Student: What chemical problem does this site on the colicin D domain-containing protein from Haloferacaceae pose for a nanobody?

Tutor: It mixes greasy helix and strand side chains with charged groups and exposed backbone. A binder has to cover the grease without stranding polar groups away from water. Every structure and outcome we discuss is computed, not measured.

Student: The target sequence is: MGDRHRNSGASTPEKFKHASDFGVSGSWNKENKQKFKRALIDHITDSDTIVIDGTYHNKPVIHLFNTVTNNNVITSQSGEFISGWALSEDQKKHITTTGDL

The starting nanobody is: QVQLVESGGGLVQAGGSLRLSCAASGRTFRIFAMGWFRQAPGKERESVAAINSRTGSTHYADSVKGRFTISRDNSKNTVYLQMNSLKPEDTAVYYCAALLLIFTLDEDWFDYWGQGTQVTVSS

Structure prediction before any mutation:
Amino acid sequence: MGDRHRNSGASTPEKFKHASDFGVSGSWNKENKQKFKRALIDHITDSDTIVIDGTYHNKPVIHLFNTVTNNNVITSQSGEFISGWALSEDQKKHITTTGDL
Amino acid sequence: QVQLVESGGGLVQAGGSLRLSCAASGRTFRIFAMGWFRQAPGKERESVAAINSRTGSTHYADSVKGRFTISRDNSKNTVYLQMNSLKPEDTAVYYCAALLLIFTLDEDWFDYWGQGTQVTVSS
């Protein structure tokens, strides 16, 4: 049974913080959670997305980096979504050389 | 993207067996789990069985434990549902589903779904 997030405008969950980089805007509600997850799935299955094994805050993660959009999606080794956003040029350089953010 | 195609459904007598197959195609290297769901007329879709693609761990609904077995062919992007000792109550459309990304801990919905295959168990 899923939990329904109340739309409060006072708080946006950290995972939703960058949803606009993936084309999803608006409040944190069931509809927009589903849209954001779909956008993340479209991102990770896109032919321009590459897999980079690396770290995030010194923890091992998988970076799913799209070379066309510069969006990066970070998951745990077990497939849990951690975060994602459009990378700066410096961040892009870091993950493509060391895999670290 | 990912596409899922089910096969193996059909008409079978009670006590019989069927084996369903689900072939995944597309960018499948990130499938976390695959599973089987079913929906009988007038009822909610329910989980039947699931398999973790990395560990091979399985889960079954209580109503099918001991009769159904989910498995995956490691050399193919295909999962199977072996259904033994079938009962009229197993009559339903069976759907294959794939989970690519765990997004929230309290909401688990599968990311891709097949078109379904009909299983009809007659007495």
């Amino acid at each position: 049974m899923g939990d329904r997030h109340r739309n409060s405008g006072a708080s946006t969950p950290e995972k939703f913080k960058h949803a606009s980089d993936f084309g999803v805007s608006g409040s944190w509600n069931k509809e927009n959670k589903q849209k954001f997850k779909r956008a993340l799935i479209d991102h990770i299955t896109d032919s321009d997305t590459i897999v980079i094994d690396g770290t995030y805050h010194n923890k091992p993660v998988i970076h799913l980096f799209n070379t066309v959009t510069n969006n990066n999606v970070i998951t745990s080794q077990s497939g849990e979504f951690i975060s994602g956003w459009a990378l700066s040029e410096d961040q892009k350089k870091h993950i493509t050389t060391t895999g670290d953010l | 993207q990912v596409q899922l195609v089910e096969s193996g459904g059909g008409l079978v007598q009670a006590g019989g067996s069927l084996r369903l197959s689900c072939a995944a195609s597309g960018r499948t290297f990130r499938i976390f789990a695959m599973g089987w769901f079913r929906q009988a007329p007038g009822k909610e879709r329910e989980s039947v069985a699931a398999i973790n693609s990395r560990t091979g761990s399985t889960h079954y609904a209580d109503s099918v434990k001991g009769r159904f077995t989910i498995s995956r062919d490691n050399s193919k992007n295909t999962v199977y549902l072996q259904m033994n000792s079938l009962k009229p109550e197993d009559t339903a459309v069976y759907y294959c589903a794939a989970l690519l990304l765990i997004f929230t801990l309290d909401e688990d919905w599968f990311d891709y779904w097949g078109q379904g295959t009909q299983v009809t168990v007659s007495s």

Numbering runs sequentially along each chain, without an antibody scheme. What does L99F+L100I+I102L do in the binder's CDR3?

Tutor: L99 grazes target K37, and L100 grazes I41, I44 and T45. I102 lies against target E80, pairing backbones with G79 and F81. The mutant is a large predicted loss, with no reliable binding arrangement. Reshaping these residues may distort the loop, but no single swap can be blamed.

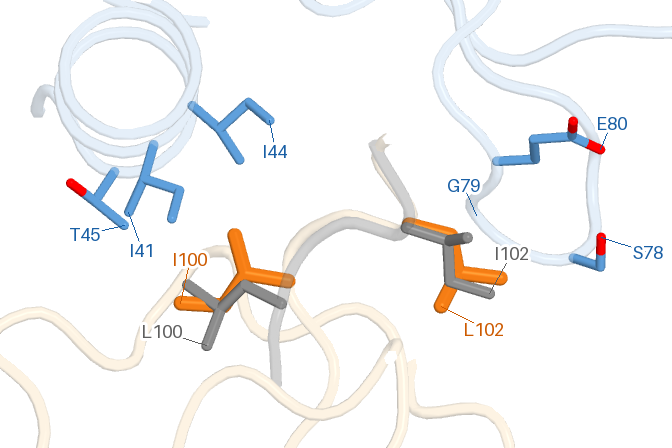
I102L and L100I near target I41, I44 and G79, with old side chains gray, new ones orange and target residues blue. Throughout, dashed lines are the polar contacts of just the one model drawn; some don't hold up in repeat predictions, and the text doesn't count them.

Student: How about F29M+L100S+Y112S?

Tutor: F29, in CDR1, rests on target V51, while Y112 covers target I41 and L100 skims it. The calculation strongly disfavors this mutant and cannot place it with confidence. Two serines may leave too little greasy surface facing the helix.

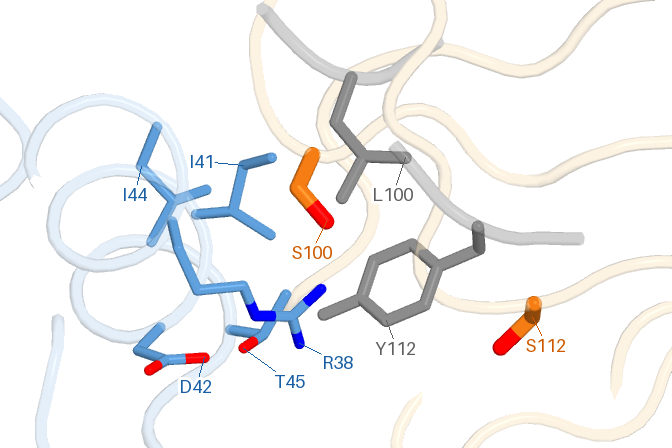
L100S and Y112S near target I41, I44 and T45.

Student: And L101Y+F103Q+D111R?

Tutor: L101 contacts target L40, I41 and F81. F103 nestles among target W28, K33, F36, K37, L40 and F81, and D111 forms a salt bridge with K37. The predicted loss is large, and docking becomes uncertain. Polar groups in greasy surroundings, or arginine facing lysine, could each contribute.

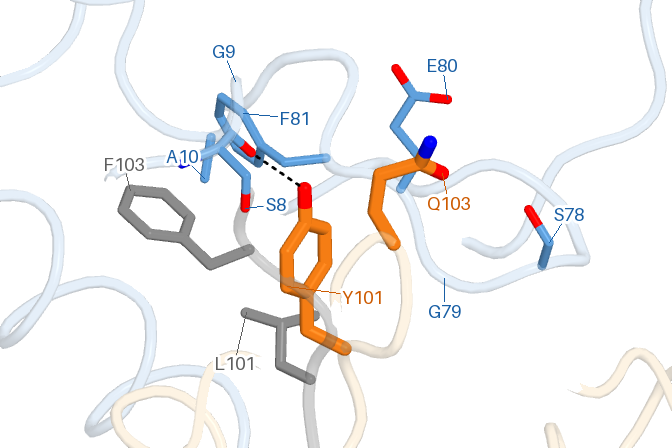
L101Y and F103Q with target G79, E80 and F81.

Student: What about F32M in CDR1?

Tutor: F32 only brushes target S78. The swap is favored by the calculation and enters the working design. Methionine settles against target S78 and G79, probably because a flexible chain follows this loop better than a rigid ring.

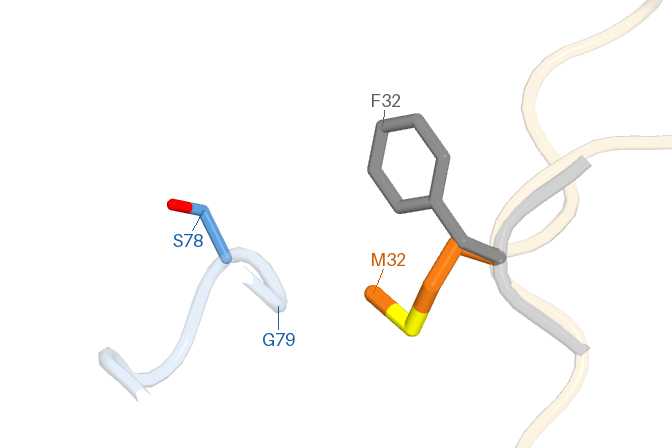
F32M beside target S78 and G79.

Student: What does L101T do?

Tutor: L101 now touches target L40, I41, I44 and F81, and its backbone hydrogen-bonds to K37. This is a large predicted loss, leaving no dependable pose. Threonine is probably too short and polar to fill that hydrophobic patch.

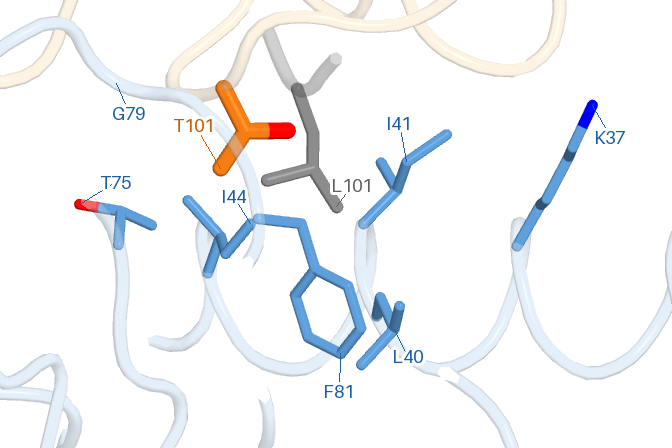
L101T among target L40, I41, I44 and F81.

Student: And D111Y?

Tutor: Besides pairing with target K37, D111 touches I41 and hydrogen-bonds to the backbone of R38. The calculation heavily disfavors the swap, and no convincing complex emerges. This design seems to depend on the aspartate's polar contacts.

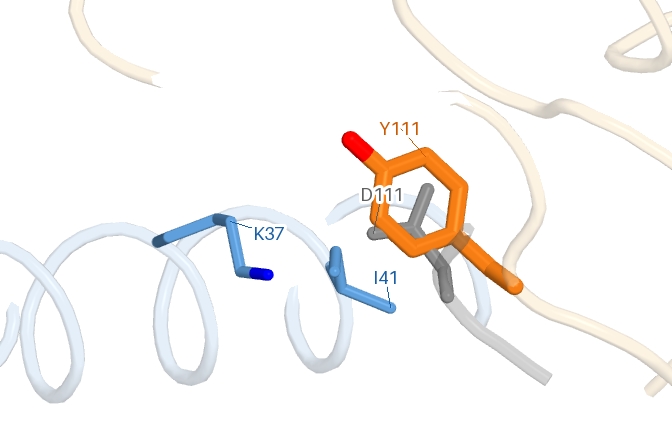
D111Y near target K37 and I41.

Student: How does R30K+I102F+L105P fare?

Tutor: R30, in CDR1, touches target I44 and L64 and hydrogen-bonds to T75. I102 pairs with the target's backbone, and L105 leans on target N7. The mutant brings a predicted gain and becomes the working design. K30 keeps only I44, F102 preserves the pairing, P105 grazes target K15, and binder R54 reaches target S78. Proline might stiffen CDR3, but no swap can be credited separately.

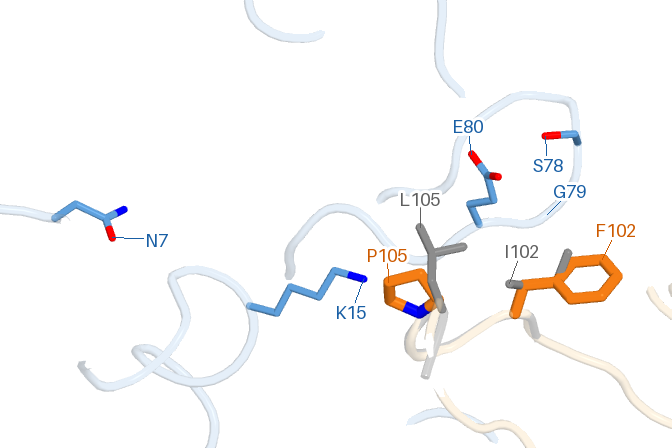
I102F and L105P with target N7, K15, G79 and E80.

Student: What happens with F103L?

Tutor: F103 occupies the pocket around target W28, F36, L40 and F81. Leucine is disfavored by the calculation. It keeps most neighbors but misses L40, suggesting that the ring fills the space better. Binder R54 gains a salt bridge to target D53, apparently too little to compensate.

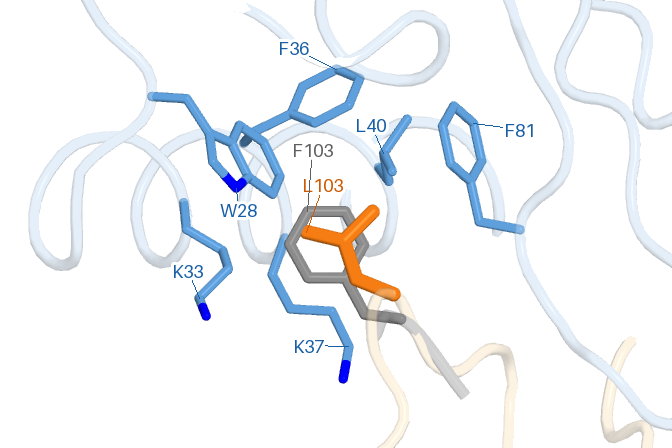
F103L among target W28, F36, L40 and F81.

Student: What about D111Y in this working design?

Tutor: D111 still pairs with target K37 and touches I41. The result is a large predicted loss. Tyrosine lies on target I41 and T45, and the binder shifts: K30 gains hydrogen bonds to the target's backbone while R27 loses one. Here the new contacts seem not to repay the missing salt bridge.

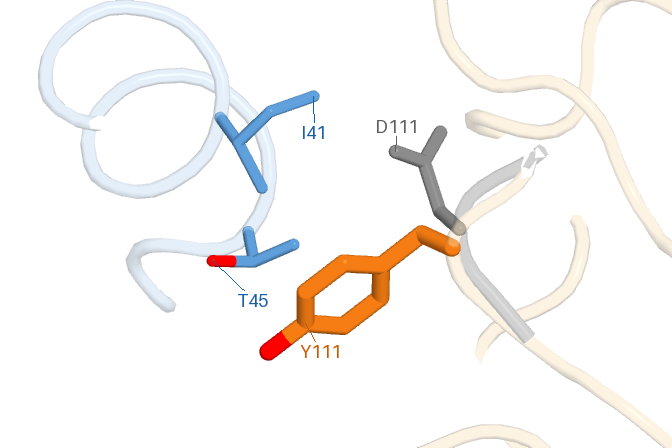
D111Y near target I41 and T45, with the old binder overlaid on the new pose.

Student: And I31V in CDR1?

Tutor: I31 has no lasting contact with the target. The swap comes out as a predicted loss. Valine makes no steady contact either, though binder L101 slips off target I41 and binder R54 changes partners. Any effect is presumably indirect, perhaps through loop shape.

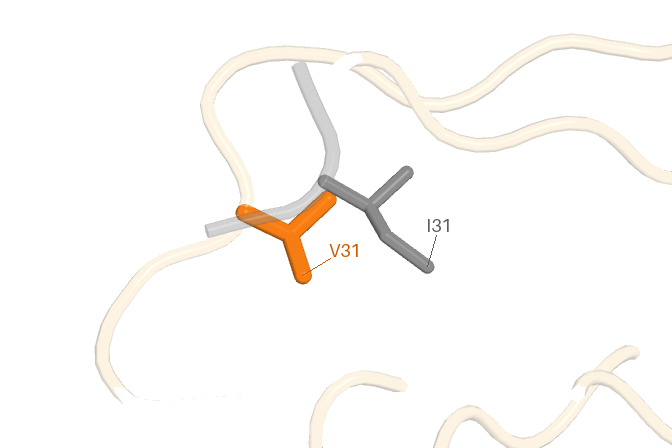
I31V, with no target residue close enough to draw.

Student: What does P105R do?

Tutor: P105 just skims target K15. Arginine is strongly disfavored by the calculation. It finds no steady partner, and binder L101 again loses target I41. A looser loop or a positive charge near K15 might be responsible.

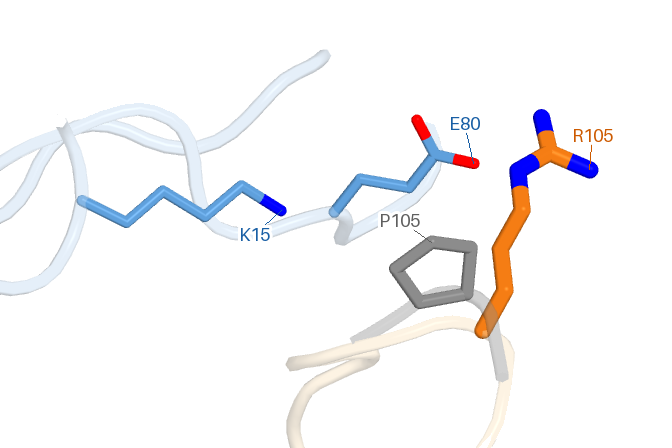
P105R near target K15 and E80.

Student: How about R27Q+F103E+T104L?

Tutor: R27, in CDR1, hydrogen-bonds to the backbone of target T45 and T49. F103 fills its pocket, and T104 brushes target K15 and W28. The mutant suffers a large predicted loss and has no trustworthy pose. Burying glutamate in a greasy pocket is a likely cost, though the other swaps may matter too.

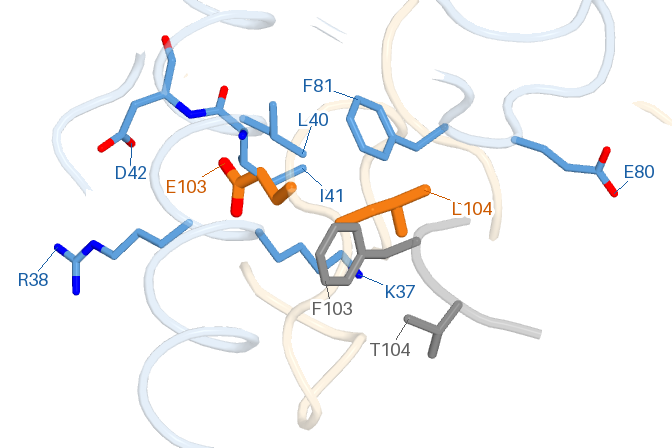
F103E and T104L near target K37, L40 and F81, with the mutant overlaid on the earlier design's pose.

Student: And P105Y+D108L+D111N?

Tutor: P105 grazes target K15, and both aspartates form salt bridges with target K37. The calculation disfavors this by a wide margin. The binder shifts, with Y105 skimming target S78 and E80, L108 lacking a partner and N111 keeping only I41. Removing both acids from K37 plausibly hurts.

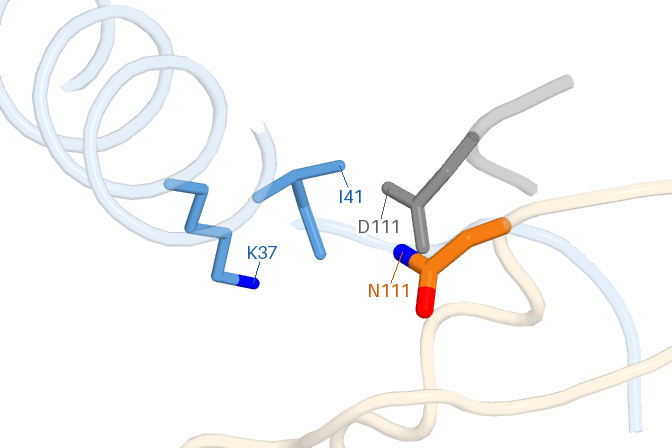
D111N near target K37 and I41.

Student: What happens with F29W+L101W+D111Q?

Tutor: F29 sits on target V51, L101 fills the patch around I41 and F81, and D111 pairs with K37. The predicted loss is large, with no settled arrangement. Tryptophan may be too bulky at 101, although the swaps cannot be separated.

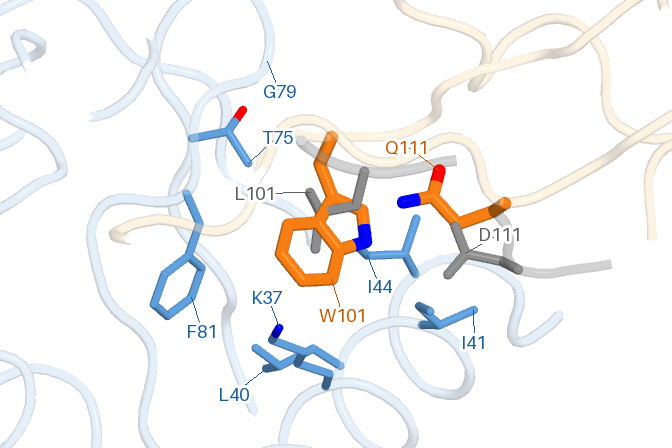
L101W and D111Q with target K37, I41, I44 and F81.

Student: What about reverting with M32F?

Tutor: M32 lies against target G79. Going back is a predicted loss. The ring makes no steady target contact, which supports the idea that methionine's flexibility suits this spot.

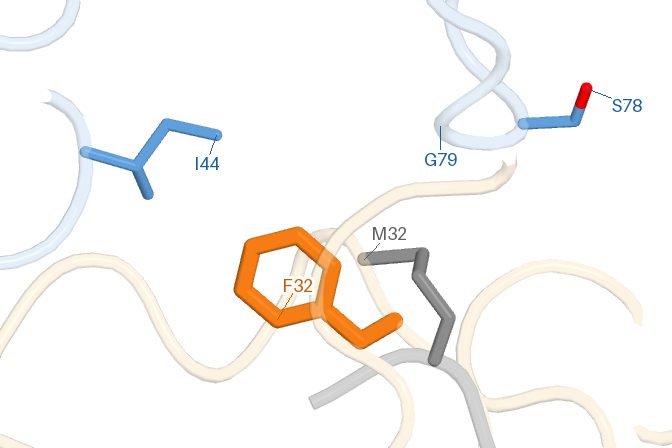
M32F near target I44, S78 and G79.

Student: How does F29D+N52A+D111Y fare?

Tutor: F29 rests on target V51, N52 in CDR2 has no steady target contact, and D111 pairs with target K37. The mutant is a large predicted gain and becomes the working design. The binder shifts: D29 still touches V51, while A52 and Y111 have no lasting partners. Binder Q1 hydrogen-bonds to the backbone of target T45, and K30 to that of I44 and D46.

Those K30 bonds also appear in losing mutants, so the contacts do not fully explain the gain. Since D111Y alone is disfavored, F29D, N52A or both seem to make the shifted pose worthwhile.

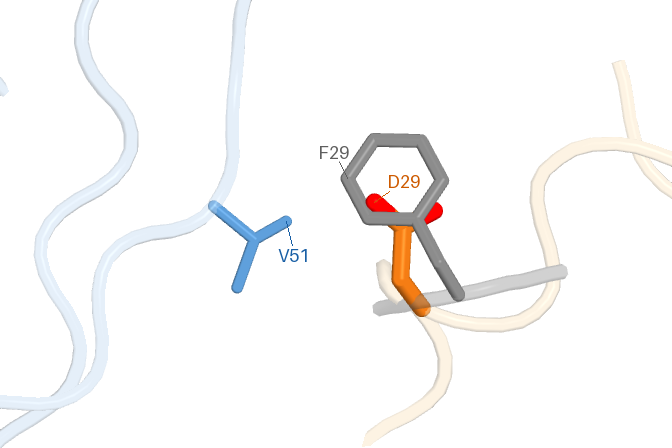
F29D beside target V51, with the old binder overlaid on the new pose.

Student: And L99I+D108S+Y112S?

Tutor: L99 brushes target S78, Y112 brushes target T45, and D108 forms a salt bridge with target K37. This mutant is disfavored by the calculation. None of the new residues holds a steady contact, and binder Q1 and L101 lose target T45 and I41 respectively. The missing salt bridge is a plausible cause, but it is not isolated.

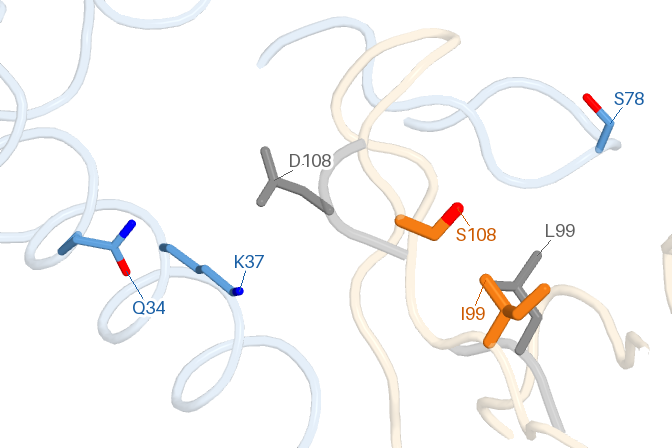
D108S and L99I near target Q34, K37 and S78.

Student: What does R54Q do in CDR2?

Tutor: R54 forms a salt bridge with target D53 and lies along I62 and Q77. The swap gives a large predicted loss. Glutamine retains only Q77, probably because it lacks both the charge for D53 and the reach for I62.

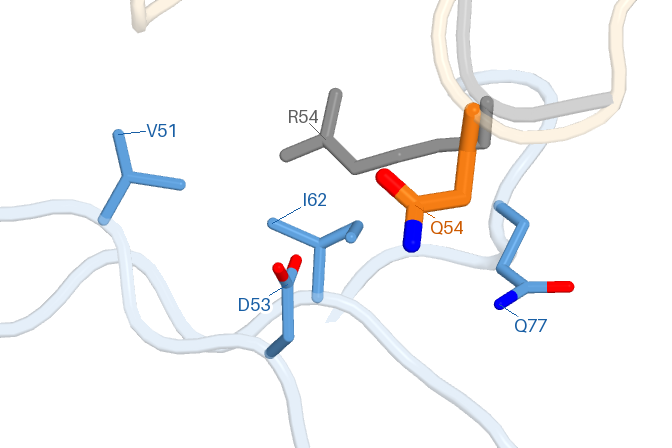
R54Q near target D53, I62 and Q77.

Student: Which design comes out best overall?

Tutor: The one carrying F29D+R30K+F32M+N52A+I102F+L105P+D111Y, a large predicted gain over the start, with a confidently modelled interface.

Its sequence is: QVQLVESGGGLVQAGGSLRLSCAASGRTDKIMAMGWFRQAPGKERESVAAIASRTGSTHYADSVKGRFTISRDNSKNTVYLQMNSLKPEDTAVYYCAALLLFFTPDEDWFYYWGQGTQVTVSS

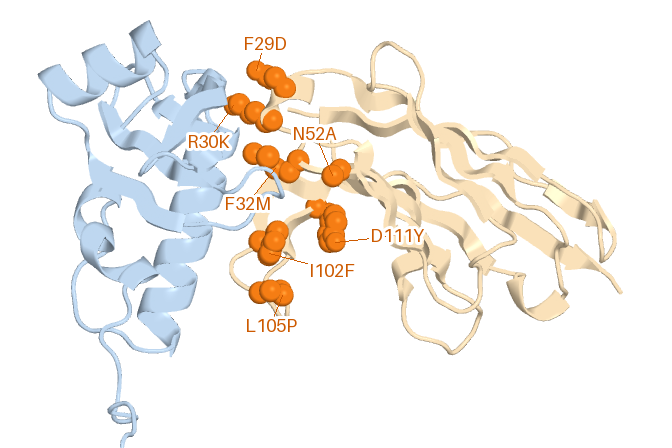
The whole final complex, with the target pale blue, the binder pale orange and side chains that differ from the start as orange spheres.

Student: So what does this target want from a binder?

Tutor: The predictions favor a hydrophobic CDR3 core: leucine at 101 against target I41, I44 and F81, and phenylalanine at 103 against L40 and F81. Between them, residue 102 pairs backbones with target G79 and F81. At 32, flexible methionine suits the target loop at G79.

Around that core, they favor complementary charges, with arginine at 54 for target D53 and an acid for target K37, finally supplied by D108. Binder Q1, R27 and K30 hydrogen-bond to the target's backbone between I44 and T49.

They disfavor smaller or polar residues at 101 and 103, a neutral glutamine at 54, arginine replacing proline at 105, and trimming I31. Tyrosine at 111 is favored only together with F29D+N52A, so avoid making that swap alone.